# Changing a nanobody against ribonuclease VapC

Our target is ribonuclease VapC from Mycobacteriaceae: MALRLSVDTTFLIDLQRERVSGGDDGAAHRFLKRSPDAELFLSTIALGEFAEGFDQAEHPTVAAMREGHVVVPVDDQTAFVYARVARELRRRGELIGTNDLWIGCTSLRLGIPVVTANTADFRRIDGLGIVEYR

Our starting nanobody, numbered sequentially along its chain, is: EVQLVESGGGLVQPGGSLRLSCAASGFTFSSYFMSWVRQAPGKGLEWIGEIDTKSIAGYNPSLKSLVTISRDNSKNTLYLQMNSLRAEDTATYYCTAFKPKRGFWGGLEEYWGQGTTVTVSS

A model of the two together, with the target as the first chain:
């Protein structure tokens, strides 16, 4: 039974930077090597943030990330999770960036943890598992 | 038996141009992403760029103006065109083939050639 993990934008950025520098021993690549059976999921929000840094959506690096993950769109079930979590955060007086909130709610909706280098924002989402790879 | 065989390396003068080839066999070439990587003497690996199954290429930003990657799926061959060569381009050049899986360029389906050496010298 494969481990199921959601990745965020910071993970994708590290994978790309490591590849450009020729390093398959960077933190993101090492995480993948020690998790050889993991099935990786990617929110369309995180894909969009990653793709924003390229001069075209059809850039082969963007294509590789799309093909290397199960891409998860935002559906109405995720939107209802978002509404609940957003109300709870507001009640507690806590702030999280809108994109991180959507990414976290996608992971929470799927019942799987998020793999991220930016743990502080995601820790504010009750019930969300967080895997820190660096 | 998968094979990637680079060719076209050798001695070239500064300012010159060179085209490297990578002949592929043992797999369905047209279904794989391809890339070029180089290693200068005493240095780590440097990614040059990659090309997808639709022949759309992307490059290391530091090399983008100097190189062009192309492929010919009818000949199972990958190419690297290099222009305005300088001594710092002296390296062993490798081609690789991969299918993107699990967020990983190289995953279980990454193949590497043995490399071809380019020396840029007067």
């Amino acid at each position: 039974m494969a481990l199921r993990l959601s990745v965020d934008t910071t993970f994708l950025i590290d994978l790309q930077r490591e590849r450009v520098s020729g390093g398959d021993d960077g933190a993101a690549h090492r995480f993948l090597k020690r998790s050889p059976d993991a099935e990786l999921f990617l929110s369309t929000i995180a894909l969009g943030e990653f793709a924003e840094g390229f001069d075209q959506a059809e850039h082969p690096t963007v294509a590789a990330m799309r093909e290397g993950h199960v891409v998860v769109p935002v559906d109405d079930q995720t939107a209802f999770v978002y509404a609940r979590v957003a109300r709870e955060l507001r009640r507690r007086g806590e702030l999280i960036g809108t994109n991180d909130l959507w990414i976290g709610c996608t992971s929470l909706r799927l019942g799987i943890p998020v793999v991220t280098a930016n743990t502080a924002d995601f820790r504010r989402i009750d019930g969300l598992g967080i895997v820190e790879y660096r | 038996e998968v094979q990637l065989v680079e060719s076209g390396g050798g001695l070239v003068q500064p300012g010159g141009s060179l085209r490297l080839s990578c002949a592929a066999s043992g797999f369905t070439f047209s279904s794989y992403f391809m890339s070029w990587v180089r290693q200068a003497p005493g240095k780590g690996l440097e990614w040059i760029g990659e090309i997808d199954t639709k022949s759309i290429a992307g490059y290391n930003p530091s090399l983008k103006s100097l190189v062009t990657i192309s492929r010919d799926n009818s000949k199972n061959t990958l190419y690297l065109q290099m222009n305005s060569l300088r001594a710092e381009d002296t390296a062993t050049y490798y081609c690789t083939a991969f299918k993107p899986k699990r967020g990983f360029w190289g995953g279980l389906e990454e193949y590497w050639g043995q490399g071809t050496t380019v020396t840029v010298s007067s």

Every structure and binding outcome here is computed from modelled complexes rather than measured.

## Phe33→Arg

We begin in the binder's CDR1, where Phe33 rests against the target's helical Ala63, Ala64 and Glu67. According to the prediction, Phe33→Arg makes the binder far worse at holding the target. No reliable pose emerges. Despite the nearby glutamate, those alanines probably suit a flat, nonpolar ring better than a flexible, charged chain. The starting design remains the running best.

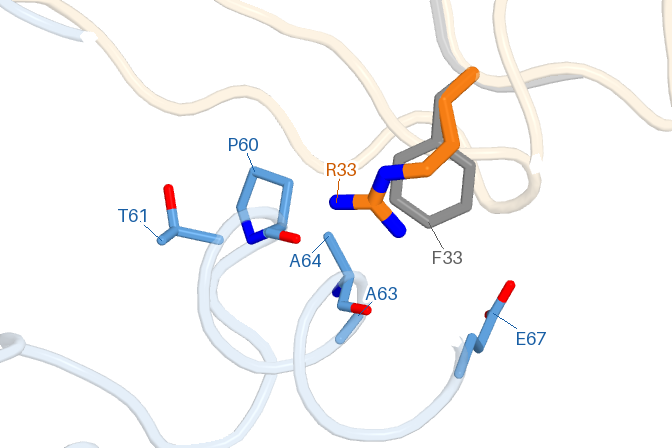
Phe33→Arg on the earlier pose, with the old side chain gray, the new one orange, and target residues including Ala63, Ala64 and Glu67 blue. These views use one predicted model apiece and draw its polar contacts as dashes; the text follows the consensus of the predictions, so the two can differ.

## Arg102→Lys and Gly107→Asn

In CDR3, binder Arg102 hydrogen-bonds to the backbone of target Ser35, Pro36, Ala38 and Gly68, while binder Gly107 has no lasting partner. The predicted grip of the variant with Arg102→Lys and Gly107→Asn tightens greatly.

Lys102 now lies against target Val70 and bonds, backbone to backbone, with Glu67, while Asn107 meets target Pro36. New backbone hydrogen bonds join binder Gly103 to target Leu40 and binder Leu45 to target Gly22, and binder Phe98 reaches target Ala64. Binder Trp105 leaves target Gln16 and sits around Met65 and Gly68.

I infer that the loop settles into better backbone pairing, though I can't credit either change alone. Both go forward in the new running best.

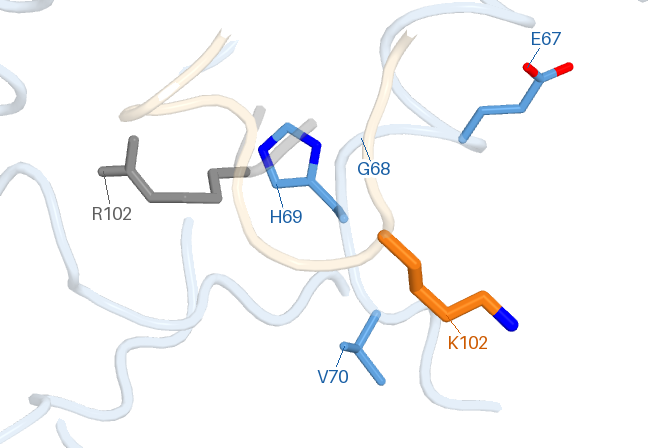
Arg102→Lys beside target Glu67 through Val70, with the old binder laid onto the new pose.

## Trp105→Leu

Binder Trp105, in CDR3, nestles against target Ala64, Met65, Gly68 and His69 at the end of a helix, with a backbone bond to Gly68. With Trp105→Leu introduced, the computed affinity falls sharply.

Leucine only grazes target Leu32, the pose shifts, and binder Leu45, Phe98 and Lys102 lose their respective contacts with target Gly22, Ala64 and Glu67. The broad indole likely anchors the loop in a way that the smaller leucine cannot.

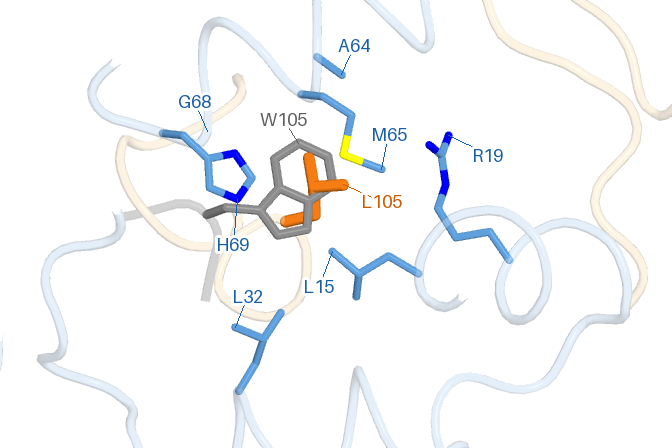
Trp105→Leu with target Leu32, Ala64, Met65, Gly68 and His69.

## Gly58→Arg

Over in CDR2, binder Gly58 just brushes target His59 and Pro60. On the prediction, I'd call Gly58→Arg a heavy loser for binding the target. The variant finds no convincing placement, perhaps because there is little room for a long side chain where the target's helix begins.

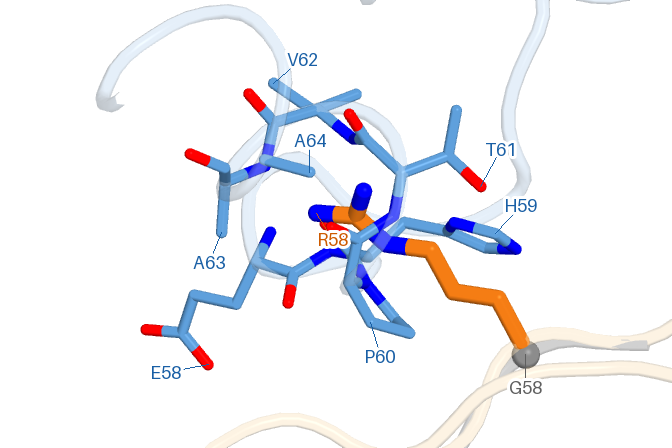
Gly58→Arg on the earlier pose, near target His59 and Pro60.

## Phe104→Tyr

Binder Phe104, in CDR3, leans on target Ala38 and Glu39 and shares a backbone hydrogen bond with Gly68. In the Phe104→Tyr variant, the binder's modelled hold is much weaker.

Tyrosine keeps those same contacts. Elsewhere, binder Asn107 gains a hydrogen bond to the backbone of target Pro36, and binder Leu45 loses its bond to target Gly22. These small differences don't readily explain why an added hydroxyl costs so much.

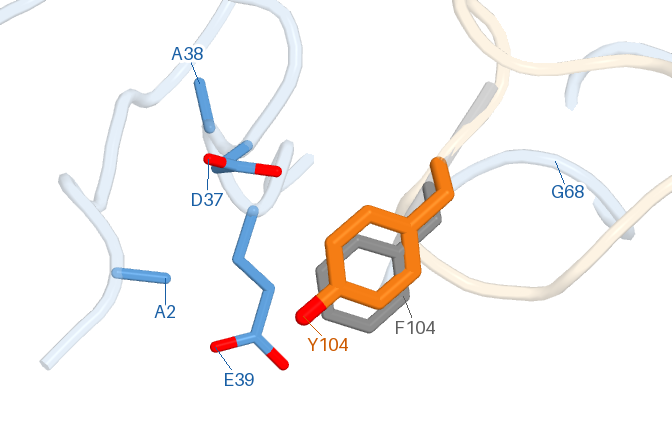
Phe104→Tyr with target Ala38, Glu39 and Gly68.

## Lys102→Arg and Trp105→Leu

In the binder's CDR3, Lys102 touches target Glu67 and Val70, and Trp105 covers the neighbouring helix end. Following Lys102→Arg and Trp105→Leu, the complex is predicted to be far less stable.

The binder shifts, leaving Arg102 without a steady partner and Leu105 skimming target His29 and Leu32. Binder Phe104 trades target Ala38 for Met65, while binder Phe98 and Gly103 lose target Ala64 and Leu40. Leucine is damaging on its own, so we learn only that restoring arginine doesn't rescue it.

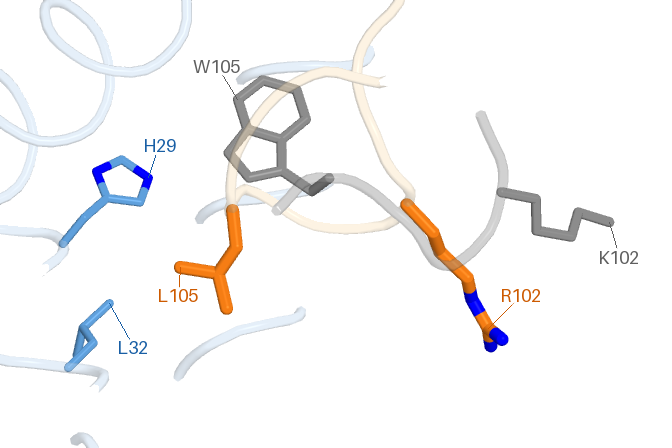
Lys102→Arg and Trp105→Leu with target His29 and Leu32, the old binder laid onto the new pose.

## Lys102→Pro

Recall that binder Lys102, besides touching target Val70, uses its backbone to bond with target Glu67. According to the prediction, Lys102→Pro makes the binder much worse at holding the target. There is no dependable pose to inspect. Proline lacks an amide hydrogen and restricts the backbone, and either could disrupt CDR3's pairing with the target.

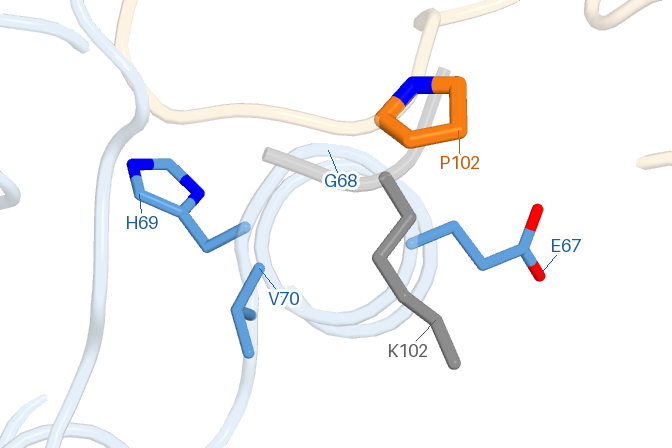
Lys102→Pro on the earlier pose, beside target Glu67 through Val70.

## Glu50→Asp and Asp52→Leu

In CDR2, binder Glu50 forms a salt bridge with target Arg19, hydrogen-bonds to Thr61 and lies against Pro60. Binder Asp52 touches that proline too. With Glu50→Asp and Asp52→Leu, the variant's expected grip loosens greatly.

The model gives no trustworthy arrangement. Aspartate keeps the charge but may be too short to reach glutamate's partners, although the leucine could also be responsible.

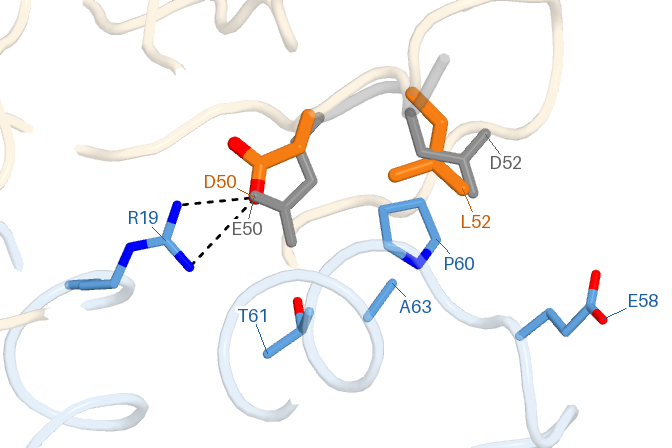
Glu50→Asp and Asp52→Leu with target Arg19, Pro60 and Thr61.

## Lys102→His and Trp105→Leu

We return to binder Lys102, beside target Glu67 and Val70, and binder Trp105, against target Met65 and its neighbours. With Lys102→His and Trp105→Leu introduced, the predicted affinity drops steeply. The pose is unresolved. Losing the tryptophan could be enough to account for this, so histidine's own effect remains unknown.

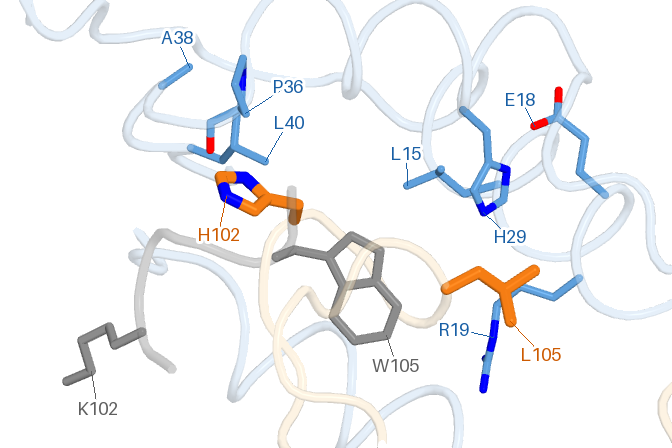
Lys102→His and Trp105→Leu on the earlier pose, with target residues including Leu15, Arg19, Pro36 and Leu40.

## Ile56→Met and Phe98→Val

Binder Ile56, in CDR2, lightly touches target Gln56, Glu58 and Pro60, while binder Phe98, in CDR3, rests on target Ala64. I'd call Ile56→Met with Phe98→Val a big loser for predicted binding. No clear pose results. Valine may fall short of the helix that phenylalanine reaches, but we can't separate the two changes.

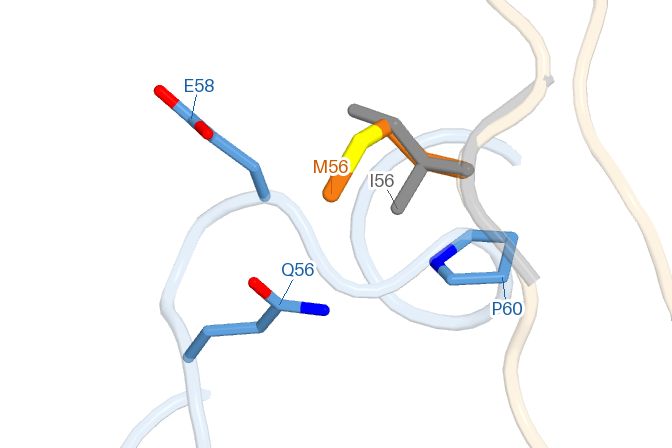
Ile56→Met on the earlier pose, near target Gln56, Glu58 and Pro60.

## Gly58→Gln

Here again is binder Gly58, at the fringe of target His59 and Pro60. In the Gly58→Gln variant, the computed hold is far weaker, and the binder has no reliable placement. Since neutral glutamine and charged arginine both fare badly, I suspect this position needs glycine's small size or its backbone freedom.

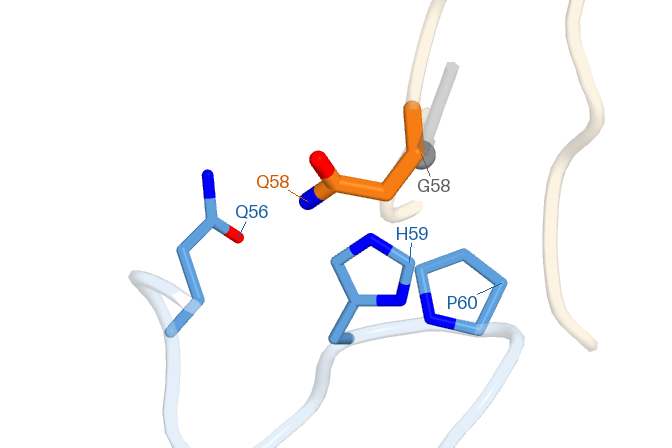
Gly58→Gln with target Gln56, His59 and Pro60.

## Phe33→Trp and Ala57→Trp

Binder Phe33 covers target Ala63, Ala64 and Glu67, while binder Ala57, in CDR2, scarcely reaches target Gln56 and Pro60. Following Phe33→Trp and Ala57→Trp, the modelled complex is much less stable. It has no well-defined pose. The bulky rings may crowd the target's helix, though either change could be the cause.

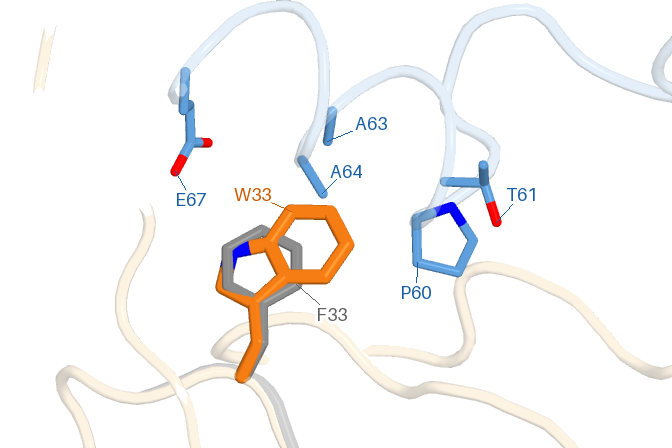
Phe33→Trp on the earlier pose, against target Ala63, Ala64 and Glu67.

## Gly106→Ile

Binder Gly106, in CDR3, makes glancing contact with target Leu32, Pro36 and Leu40. According to the prediction, Gly106→Ile makes the binder worse at holding the target, though less drastically than the earlier losses.

Isoleucine finds no lasting partner. Binder Phe104 picks up target Asp37, but binder Trp105 loses target His69 and binder Leu45 loses target Gly22. A branched residue probably distorts the loop without adding useful packing of its own.

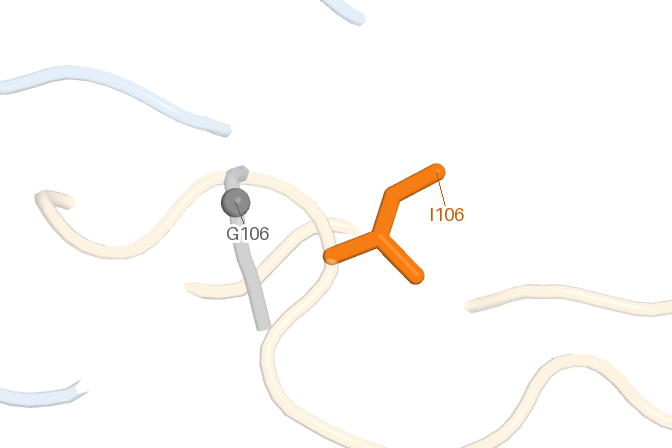
Gly106→Ile with the old binder laid onto the new pose and no target residue close enough to draw.

## Glu50→Thr and Phe98→His

Binder Glu50 ties CDR2 to target Arg19 and Thr61, and binder Phe98 meets target Ala64. The predicted grip of the variant with Glu50→Thr and Phe98→His loosens severely.

No credible pose appears. Threonine cannot form the salt bridge, and histidine is a more polar partner for alanine, so both may contribute. The running best still carries only Arg102→Lys and Gly107→Asn.

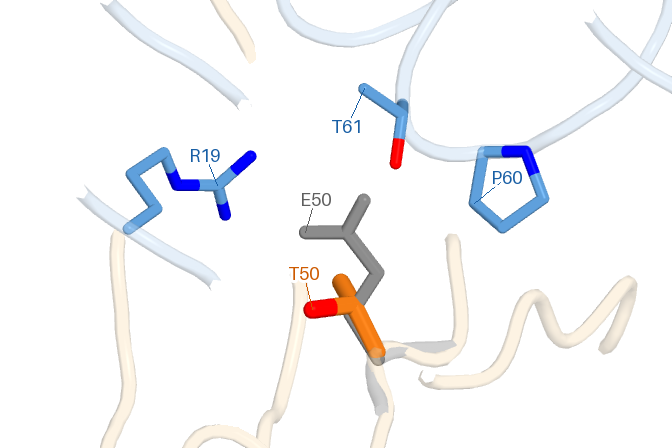
Glu50→Thr on the earlier pose, with target Arg19, Pro60 and Thr61.

## Phe104→Lys

Back in CDR3, binder Phe104 sits against target Ala38 and Glu39, its backbone bonded to Gly68. With Phe104→Lys introduced, the predicted affinity rises.

Lysine keeps the backbone bond and gives up the packing. Its positive charge may suit the target's nearby Asp37 and Glu39, although no salt bridge appears. Notice that binder Leu45 loses target Gly22 here too, so that loss alone is a poor explanation for tyrosine's result. This variant becomes the running best.

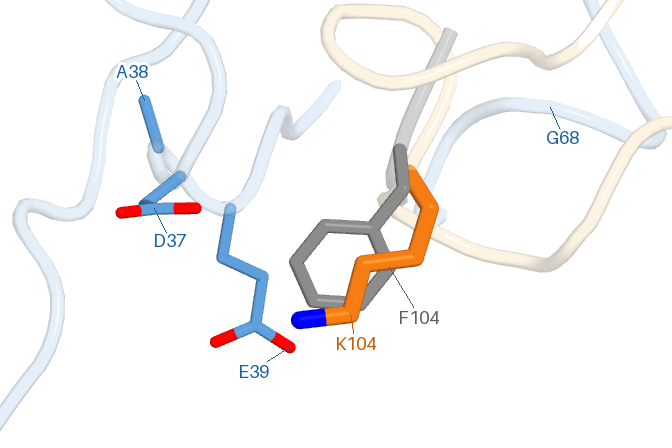
Phe104→Lys with target Asp37, Ala38, Glu39 and Gly68.

## Gly103→Asn

Next door, binder Gly103 bridges target Leu40 and Gly68 through backbone hydrogen bonds. Going by the model, I'd call Gly103→Asn a major loser for binding the target. The placement becomes uncertain, plausibly because a side chain won't fit between these stretches of target backbone. The glycine stays.

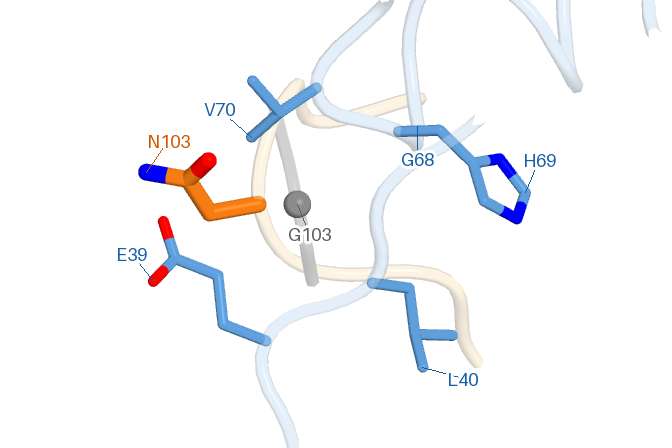
Gly103→Asn on the earlier pose, with target Leu40, Gly68 and their neighbours.

## What this target wants from a binder

The best design overall carries Arg102→Lys, Phe104→Lys and Gly107→Asn. It has a confidently modelled interface and is predicted to bind far better than the start.

Here is its sequence: EVQLVESGGGLVQPGGSLRLSCAASGFTFSSYFMSWVRQAPGKGLEWIGEIDTKSIAGYNPSLKSLVTISRDNSKNTLYLQMNSLRAEDTATYYCTAFKPKKGKWGNLEEYWGQGTTVTVSS

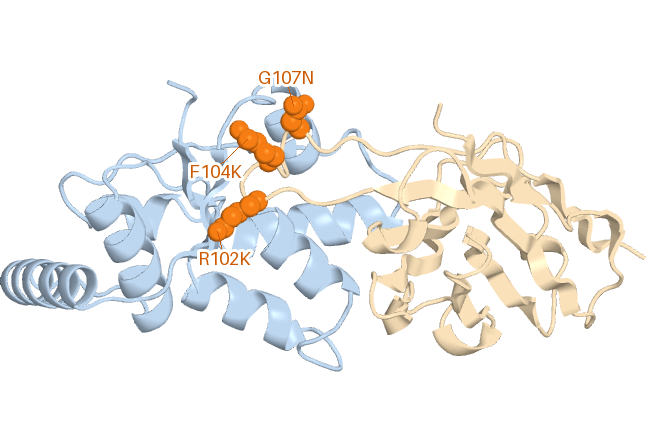
The whole final complex, with the target pale blue, the binder pale orange, and side chains that differ from the start as orange spheres.

The predictions favor a CDR3 whose residues 102 to 105 pair with the target's backbone at Leu40, Glu67 and Gly68. The preferred residues are lysine at 102, which arrives together with Asn107, glycine at 103, lysine at 104 near the target's acidic residues, and a broad tryptophan at 105.

They also favor keeping binder Phe33, Phe98 and Pro100 as nonpolar cover for the helix around target Ala64, and the long, acidic Glu50 against target Arg19 and Thr61. The evidence for positions 50 and 98 comes only from paired changes. Pro100 is untested, as are framework Trp47, against target Arg19 and Val20, and framework Lys64, salt-bridged to target Asp55.

In the binder, the predictions argue against enlarging the glycines at 58, 103 and 106, and against arginine at 33, proline at 102, leucine at 105 or even the seemingly conservative tyrosine at 104.